# Reading a minibinder's interface with V-type proton ATPase subunit E

The target is V-type proton ATPase subunit E from a Gammaproteobacteria bacterium.

Target sequence: MNTEQQVETLQSALLARARALADETLARAKHEAERIGAEADTRLRVREESEQASAKQRAERVYRQKVQAAEIKMRAELDQLRWAHVQQVLDALQERLTTLVEDDAVYLPLLKALIARAAQAIEDGDLVAQVNARDYTRLQAHWSTLAAEWVPGKRIVLSPEGEDCSGGALVRNRDNTIRVDNRFEGRLERLADELQRIIVERLFATATPLAMRG

Starting minibinder: MTNKEIAEIMLKMVEKAEKDPKLIGDPEAQFKLKEIKKILEEALEVSEKEARKIMKKVRRELMKIFPGSPEGYLLLLFQLFFGDEYDDDEDE

Co-folded model of the target and the binder:
């Protein structure tokens, strides 16, 4: 081998080593780029899953809120229908009470019972019964006999002042410090909640039995 | 009022309800009115003490009547006015 061949062989070996080092450097850079890309893909995937989970939770919350709002609206509409029917029943009762006062076979025993119960609820011995003008006119002539029969043991007088009522009586003591309102209107007002519960139970078959109330 | 006196009045009201035009064509209402009528008639045949127990049963059955007529409403109102006289302490 001459000197020129030795130089060419050394140059070739040096270029081959330089090429090998360059290839190694490029391979390492390629692996590092792939590692960085894989880590970025993983972070993107985790972030997408987190965003999807959060969006799903928000959607479920909105859905539940919309269902609750619809349930509230439906309940309000049902309550309006119940109220309308209760008013129809109360109106029919008022109409029938006005005709009931014309049937003495039913009305006079009822009036006796309403006055007697009110009088028993008042401890005083001197009482005043207040009735409508029609009942005052009918009862006044025989009141002393009726009072002894209806409210034995107490002095009850019939007030000449008419009540604005369809029937029944207001009973009070002489001093007007204790009053028991057994007018039809007064009793209907106190029974309004009980009547509503009965009507709802009869109409919807889901109400609690009324026997627990009475 | 005695429970028998209440029963007599309620029988008159039931008989009016049976003839109500809104109830005459309603077989279920007629059946229920007949049942209540039988219970009221039973109350008239027994002692006042036993009549009190029977009238508690009438109150319970009357609360089940579907009020679709003026006479039905009057029965309900009458029972509510007098039903408050039944004391829960007297169930012994």
């Amino acid at each position: 081998m001459n000197t020129e061949q030795q130089v060419e062989t050394l140059q070739s070996a040096l270029l081959a080593r330089a090429r090998a080092l360059a290839d190694e450097t490029l391979a390492r850079a390629k692996h590092e780029a792939e590692r960085i890309g894989a880590e970025a893909d993983t972070r993107l995937r985790v972030r997408e899953e987190s965003e999807q989970a959060s969006a799903k939770q928000r959607a479920e919350r909105v859905y539940r809120q919309k269902v609750q709002a619809a349930e509230i609206k439906m309940r309000a509409e049902l309550d309006q229908l119940r109220w309308a029917h209760v008013q129809q029943v109360l109106d029919a009762l008022q109409e029938r009470l006005t005709t009931l006062v014309e049937d003495d076979a039913v009305y006079l025993p009822l009036l006796k019972a309403l006055i007697a119960r009110a009088a028993q609820a008042i401890e005083d011995g001197d009482l005043v019964a207040q009735v409508n003008a029609r009942d005052y006119t009918r009862l006044q002539a025989h009141w002393s006999t009726l009072a002894a029969e209806w409210v034995p043991g107490k002095r009850i007088v019939l007030s000449p002042e008419g009540e604005d009522c369809s029937g029944g009586a207001l009973v009070r003591n002489r001093d007007n410090t204790i009053r028991v309102d057994n007018r039809f209107e007064g009793r209907l007002e106190r029974l309004a909640d009980e009547l509503q519960r009965i009507i709802v139970e009869r109409l919807f078959a889901t109400a609690t039995p009324l026997a627990m109330r009475g | 009022m005695t429970n028998k006196e209440i029963a007599e009045i309620m029988l008159k009201m039931v008989e009016k309800a049976e003839k109500d035009p809104k109830l005459i064509g309603d077989p279920e209402a007629q059946f229920k009115l007949k049942e209540i009528k039988k219970i009221l008639e039973e109350a008239l045949e027994v002692s006042e003490k036993e009549a009190r127990k029977i009238m508690k049963k009438v109150r319970r059955e009357l609360m089940k009547i579907f009020p679709g007529s003026p006479e039905g409403y009057l029965l309900l109102l009458f029972q509510l006015f007098f039903g408050d006289e039944y004391d829960d302490d007297e169930d012994e």

The binder lies against a helical surface of the target. Its fourth helix sets Y73, L74, L76, L77, F81 and F82 against mostly hydrophobic side chains, among them target L93, L97, L110 and F184. Binder K16 and E71 form salt bridges with target D103 and R96, respectively.

All structures and binding effects here are model predictions, not experimental findings. Each round makes substitutions in the reference, the best design so far.

## Round 1: L77K + F81Y

What happens when two hydrophobic residues of helix 4 become more polar? The variant is predicted to bind worse, with no reliable pose. Binder L77 had touched target L93, L97 and L188, while F81 lay against L114 and F184. Burying a charge or hydroxyl there is probably costly.

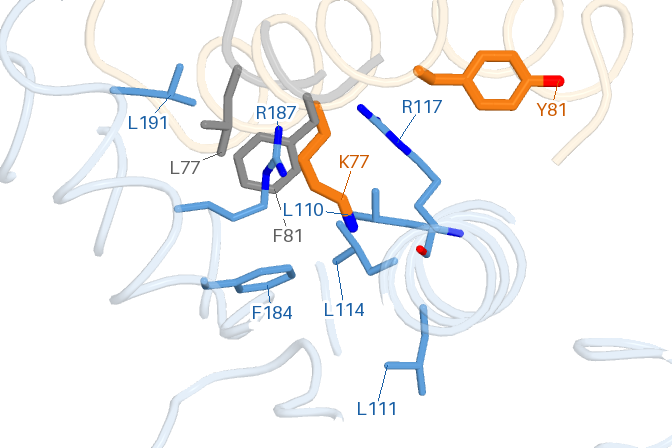
L77K + F81Y overlaid on the earlier pose near target L114, F184 and R187, with old side chains gray, new ones orange and target residues blue. The close-ups each come from a single predicted structure, whose polar contacts are dashed; a bond that most other predictions lack is treated as absent in the text.

## Round 2: E41K + L80M

How do a charge reversal in helix 2 and a methionine in helix 4 fare? The pair is computed to be strongly favorable and becomes the reference. Position 41 has no lasting target contact either way. Binder L80 only grazed the target, whereas M80 nestles against target L97, F184, R187 and L188, its backbone hydrogen bonding to R187.

The pose shifts, and binder Q79 gains a hydrogen bond to target E194 while E71 loses its salt bridge. Better packing at 80 is a plausible cause, though neither substitution is tested alone.

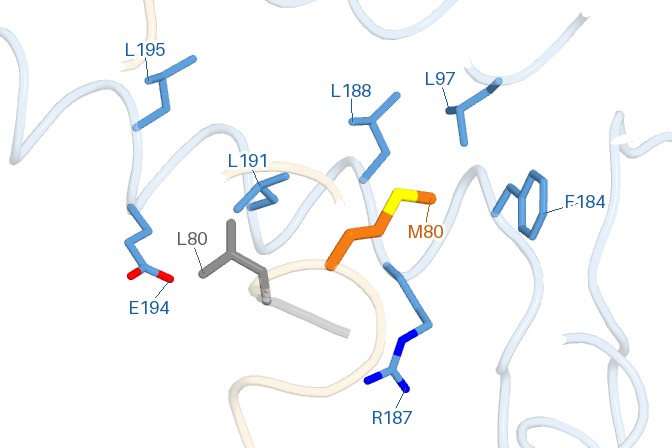
L80M beside target L97, F184, R187 and L188.

## Round 3: L76M + F81Y

What about methionine at 76 with tyrosine at 81? Predicted binding is much worse. Binder M76 trades target L191 for I198 and I199. Y81 keeps the phenylalanine's hydrophobic neighbors but loses a backbone hydrogen bond to target R187, and its hydroxyl may suit them poorly. Binder D87 also nears the like-charged target E194.

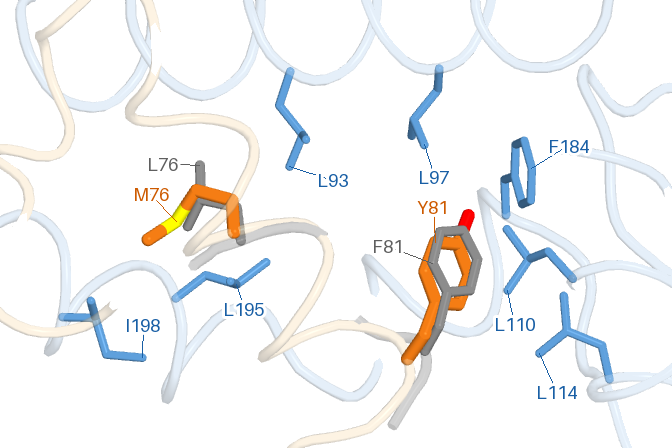
L76M + F81Y among target L93, L110, F184 and I198.

## Round 4: I9V + D20Q

Does it matter if one side chain shortens and another loses its charge? The combination is computed to be highly unfavorable. In helix 1, binder V9 meets target V106 instead of P109. Neutral Q20 cannot keep the loop's salt bridge to target R96, and the pose shifts. Either change could contribute.

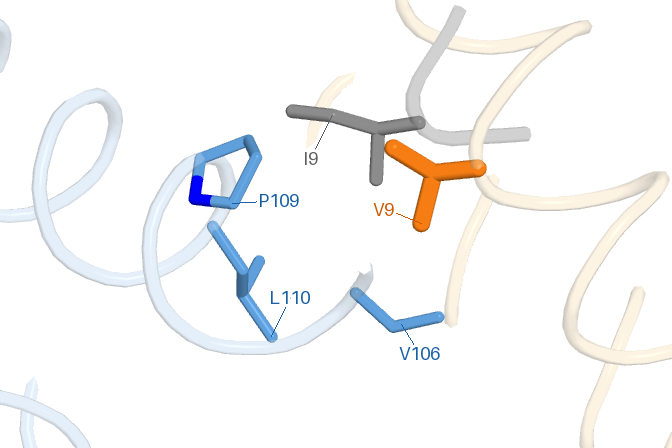
I9V near target V106, P109 and L110.

## Round 5: K12E + K64R

What follows from replacing these lysines in helices 1 and 3? The design is predicted to bind far worse, and its placement is uncertain. Binder K12 had hydrogen bonded to the backbone of target A105 and touched V106; glutamate cannot donate that bond. K64 had only brushed target R202.

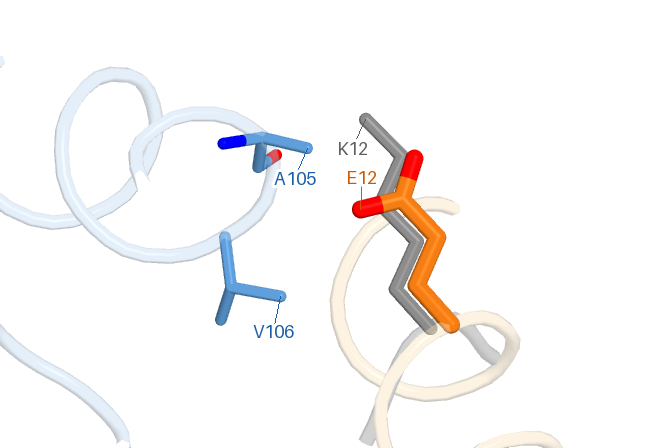
K12E overlaid on the earlier pose beside target A105 and V106.

## Round 6: D20P + F82Y

How does a loop proline combine with tyrosine in helix 4? This pair is computed to be unfavorable. Binder P20 gives up the salt bridge to target R96, and Y82 scarcely reaches target L110, where phenylalanine had packed. Both losses may matter.

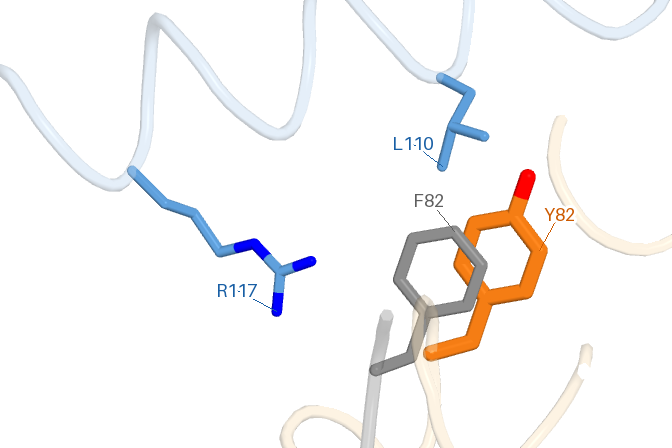
F82Y near target L110 and R117.

## Round 7: P70E + L76Q

What do two polar replacements in and just before helix 4 bring? The variant is predicted to bind much worse. Binder E70 gains a salt bridge to target R96, but D20 loses its own. Q76 hydrogen bonds to target R202, abandoning the leucine's contacts with L93, L191 and L195. The new polar bonds apparently cannot repay the lost packing.

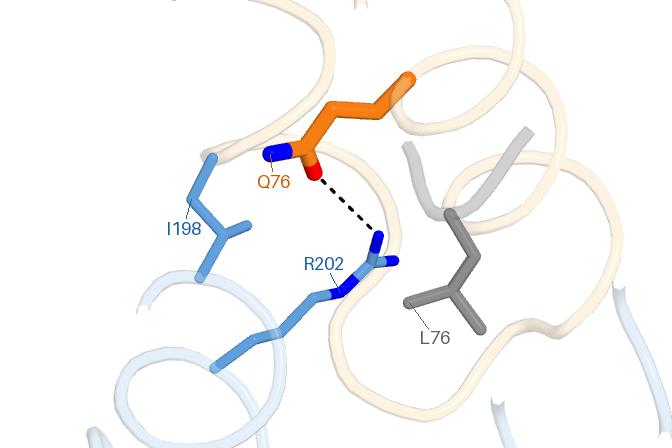
L76Q near target I198 and R202, with the old binder overlaid on the new pose.

## Round 8: K12I + F82D

What if a charged position turns hydrophobic and a hydrophobic one turns charged? The exchange is computed to be very unfavorable. Binder I12 still touches target V106 but loses the hydrogen bond to A105. D82 leaves target L110, a poor partner for a carboxylate, and the binder shifts.

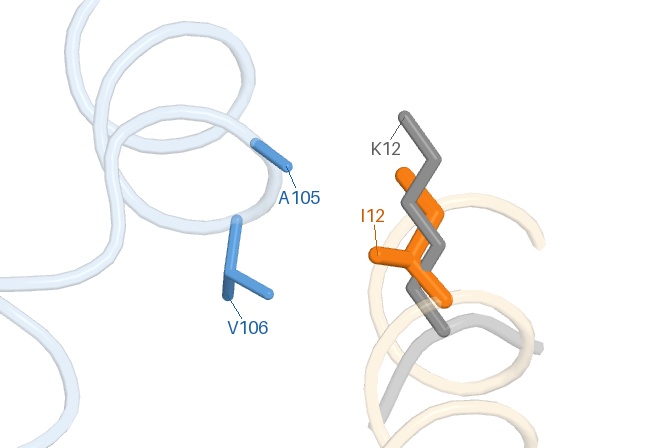
K12I beside target A105 and V106.

## Round 9: P70R + D84E

How do a loop arginine and a longer acid in helix 4 fare? Binding is predicted to be far worse, with no dependable pose. Binder D84 had formed salt bridges with target R117 and R187, which may require its shorter reach. R70 could also repel target R96.

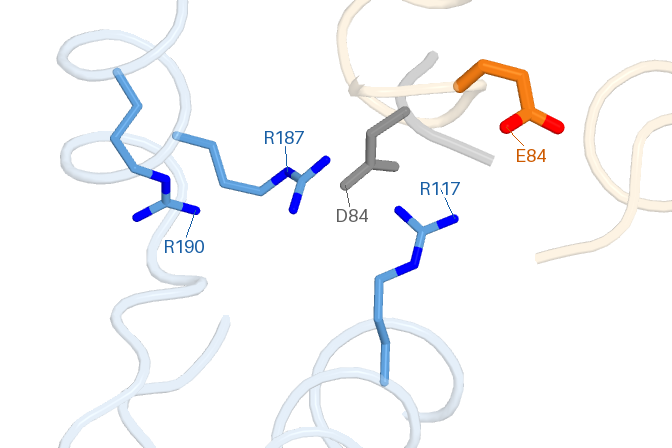
D84E near target R117, R187 and R190.

## Round 10: D20G + F81W

What comes of a loop glycine and a larger ring at 81? Together they are computed to be strongly unfavorable. Binder G20 loses the salt bridge to target R96. W81 keeps target L97 and F184 but exchanges L110 and L114 for R187 and L191, suggesting that the bulkier ring fits differently.

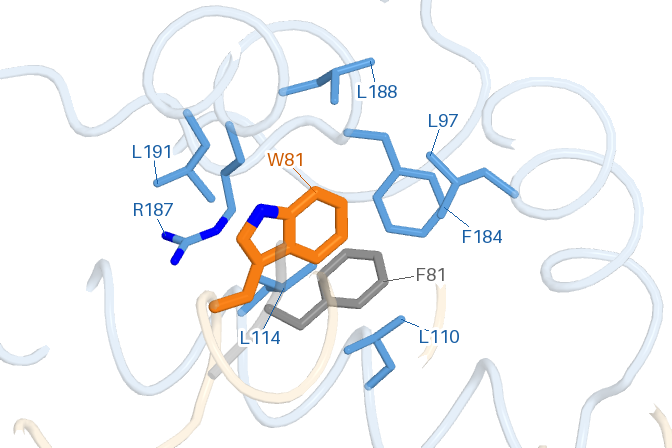
F81W among target L97, L110, L114, F184 and L191.

## Round 11: Y73F + Q79F

What do two more phenylalanines in helix 4 do? Predicted binding is essentially unchanged, and the reference stays. Binder F73 rests on target R96 as tyrosine did. F79 trades a hydrogen bond to target E194 for packing against E194, L195 and I198, perhaps an even exchange.

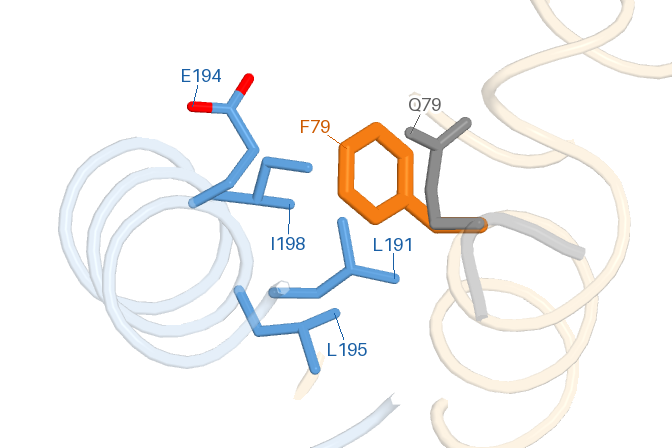
Q79F beside target E194, L195 and I198.

## Round 12: G72A + Y73F

And if F73 comes with an alanine beside it? This variant is predicted to bind much worse and has no trustworthy pose. Since F73 was tolerated in round 11, suspicion falls on A72. Binder G72 had no stable target contact, so the contacts leave the result unexplained.

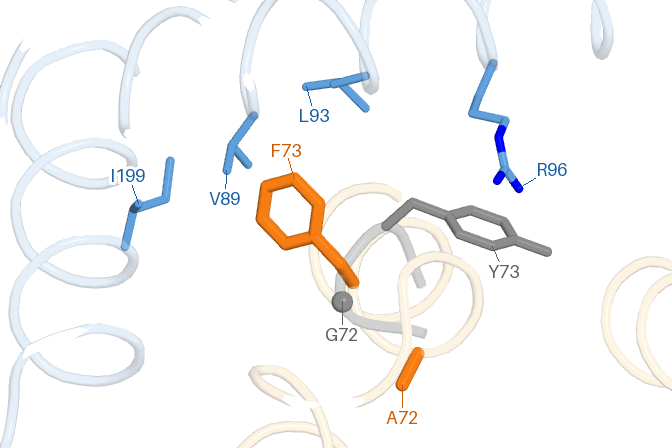
G72A + Y73F near target V89, L93 and R96.

## Round 13: M80Q + F82V

What about glutamine at 80 and valine at 82? The pair is computed to be highly unfavorable. The pose shifts, and binder V82 keeps target L110 while gaining A113 and a backbone hydrogen bond to R117. Q80, however, loses the methionine's packing, probably because an amide suits that hydrophobic patch poorly.

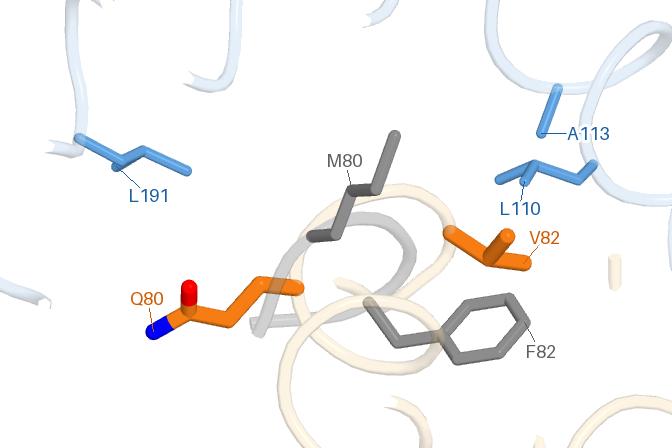
M80Q + F82V near target L110, A113 and L191, with the old binder overlaid on the new pose.

## Round 14: K12R + L77A

How does the binder respond to arginine at 12 and alanine at 77? It is predicted to bind far worse. It adopts a different pose, in which binder R12 lacks the hydrogen bond to target A105. A77 touches target L195 instead of L93, L97 and L100, suggesting that leucine helped seat helix 4.

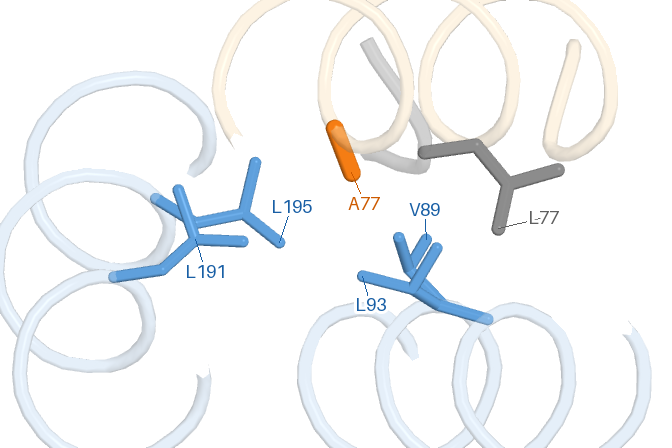
L77A near target L93, L191 and L195, with the old binder overlaid on the new pose.

## Round 15: G68D + M80V

What do a loop aspartate and valine at 80 bring? The design is predicted to bind better and becomes the reference. Binder G68 had only skimmed target V89, whereas D68 hydrogen bonds to H85 and touches L203. V80 keeps target L188 and the backbone bond to R187, trading L97 and F184 for L195.

Nearby, binder P67 gains target L203 and L76 gains I199, while Q79 loses its hydrogen bond. The credit cannot be divided between the substitutions.

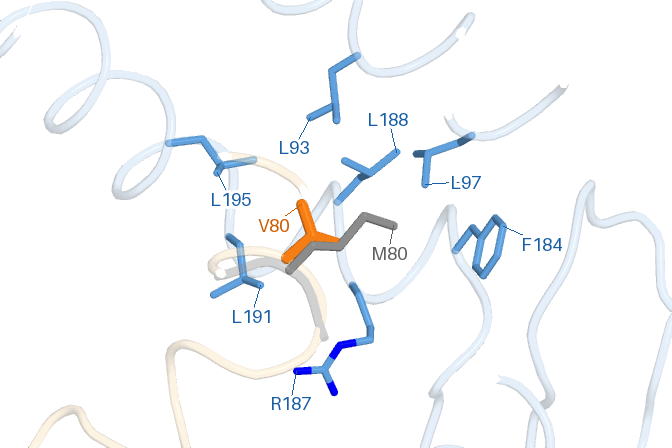
M80V among target R187, L188, L191 and L195.

## The resulting design

The best design overall carries E41K + G68D + L80V. It is predicted to bind far better than the start, with a confidently modelled interface.

Final sequence: MTNKEIAEIMLKMVEKAEKDPKLIGDPEAQFKLKEIKKILKEALEVSEKEARKIMKKVRRELMKIFPDSPEGYLLLLFQVFFGDEYDDDEDE

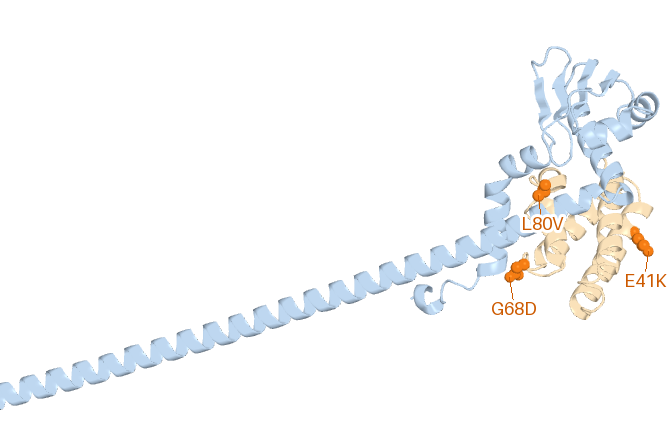
The final complex, with the target pale blue, the binder pale orange and side chains that differ from the start as orange spheres.

## What this target wants

The predictions favor a hydrophobic face on binder helix 4. Leucines at 76 and 77 cover target L93 and its neighbors, F81 meets L97, L110, L114 and F184, and F82 rests on L110. Position 80 fares best with methionine or valine near target L188, while 73 appears to accept tyrosine or phenylalanine.

Around this core, they favor binder aspartates at 20 for target R96, at 84 for R117 and R187, and at 68 for H85. In helix 1, they favor keeping I9 and K12 near target P109, and K16 paired with D103.

Because substitutions came in pairs, the cautions are inferences. The predictions argue against polar side chains at 76, 77, 80 or 82, alanine at 72 or 77, tyrosine or tryptophan at 81, and removing the charge at 20.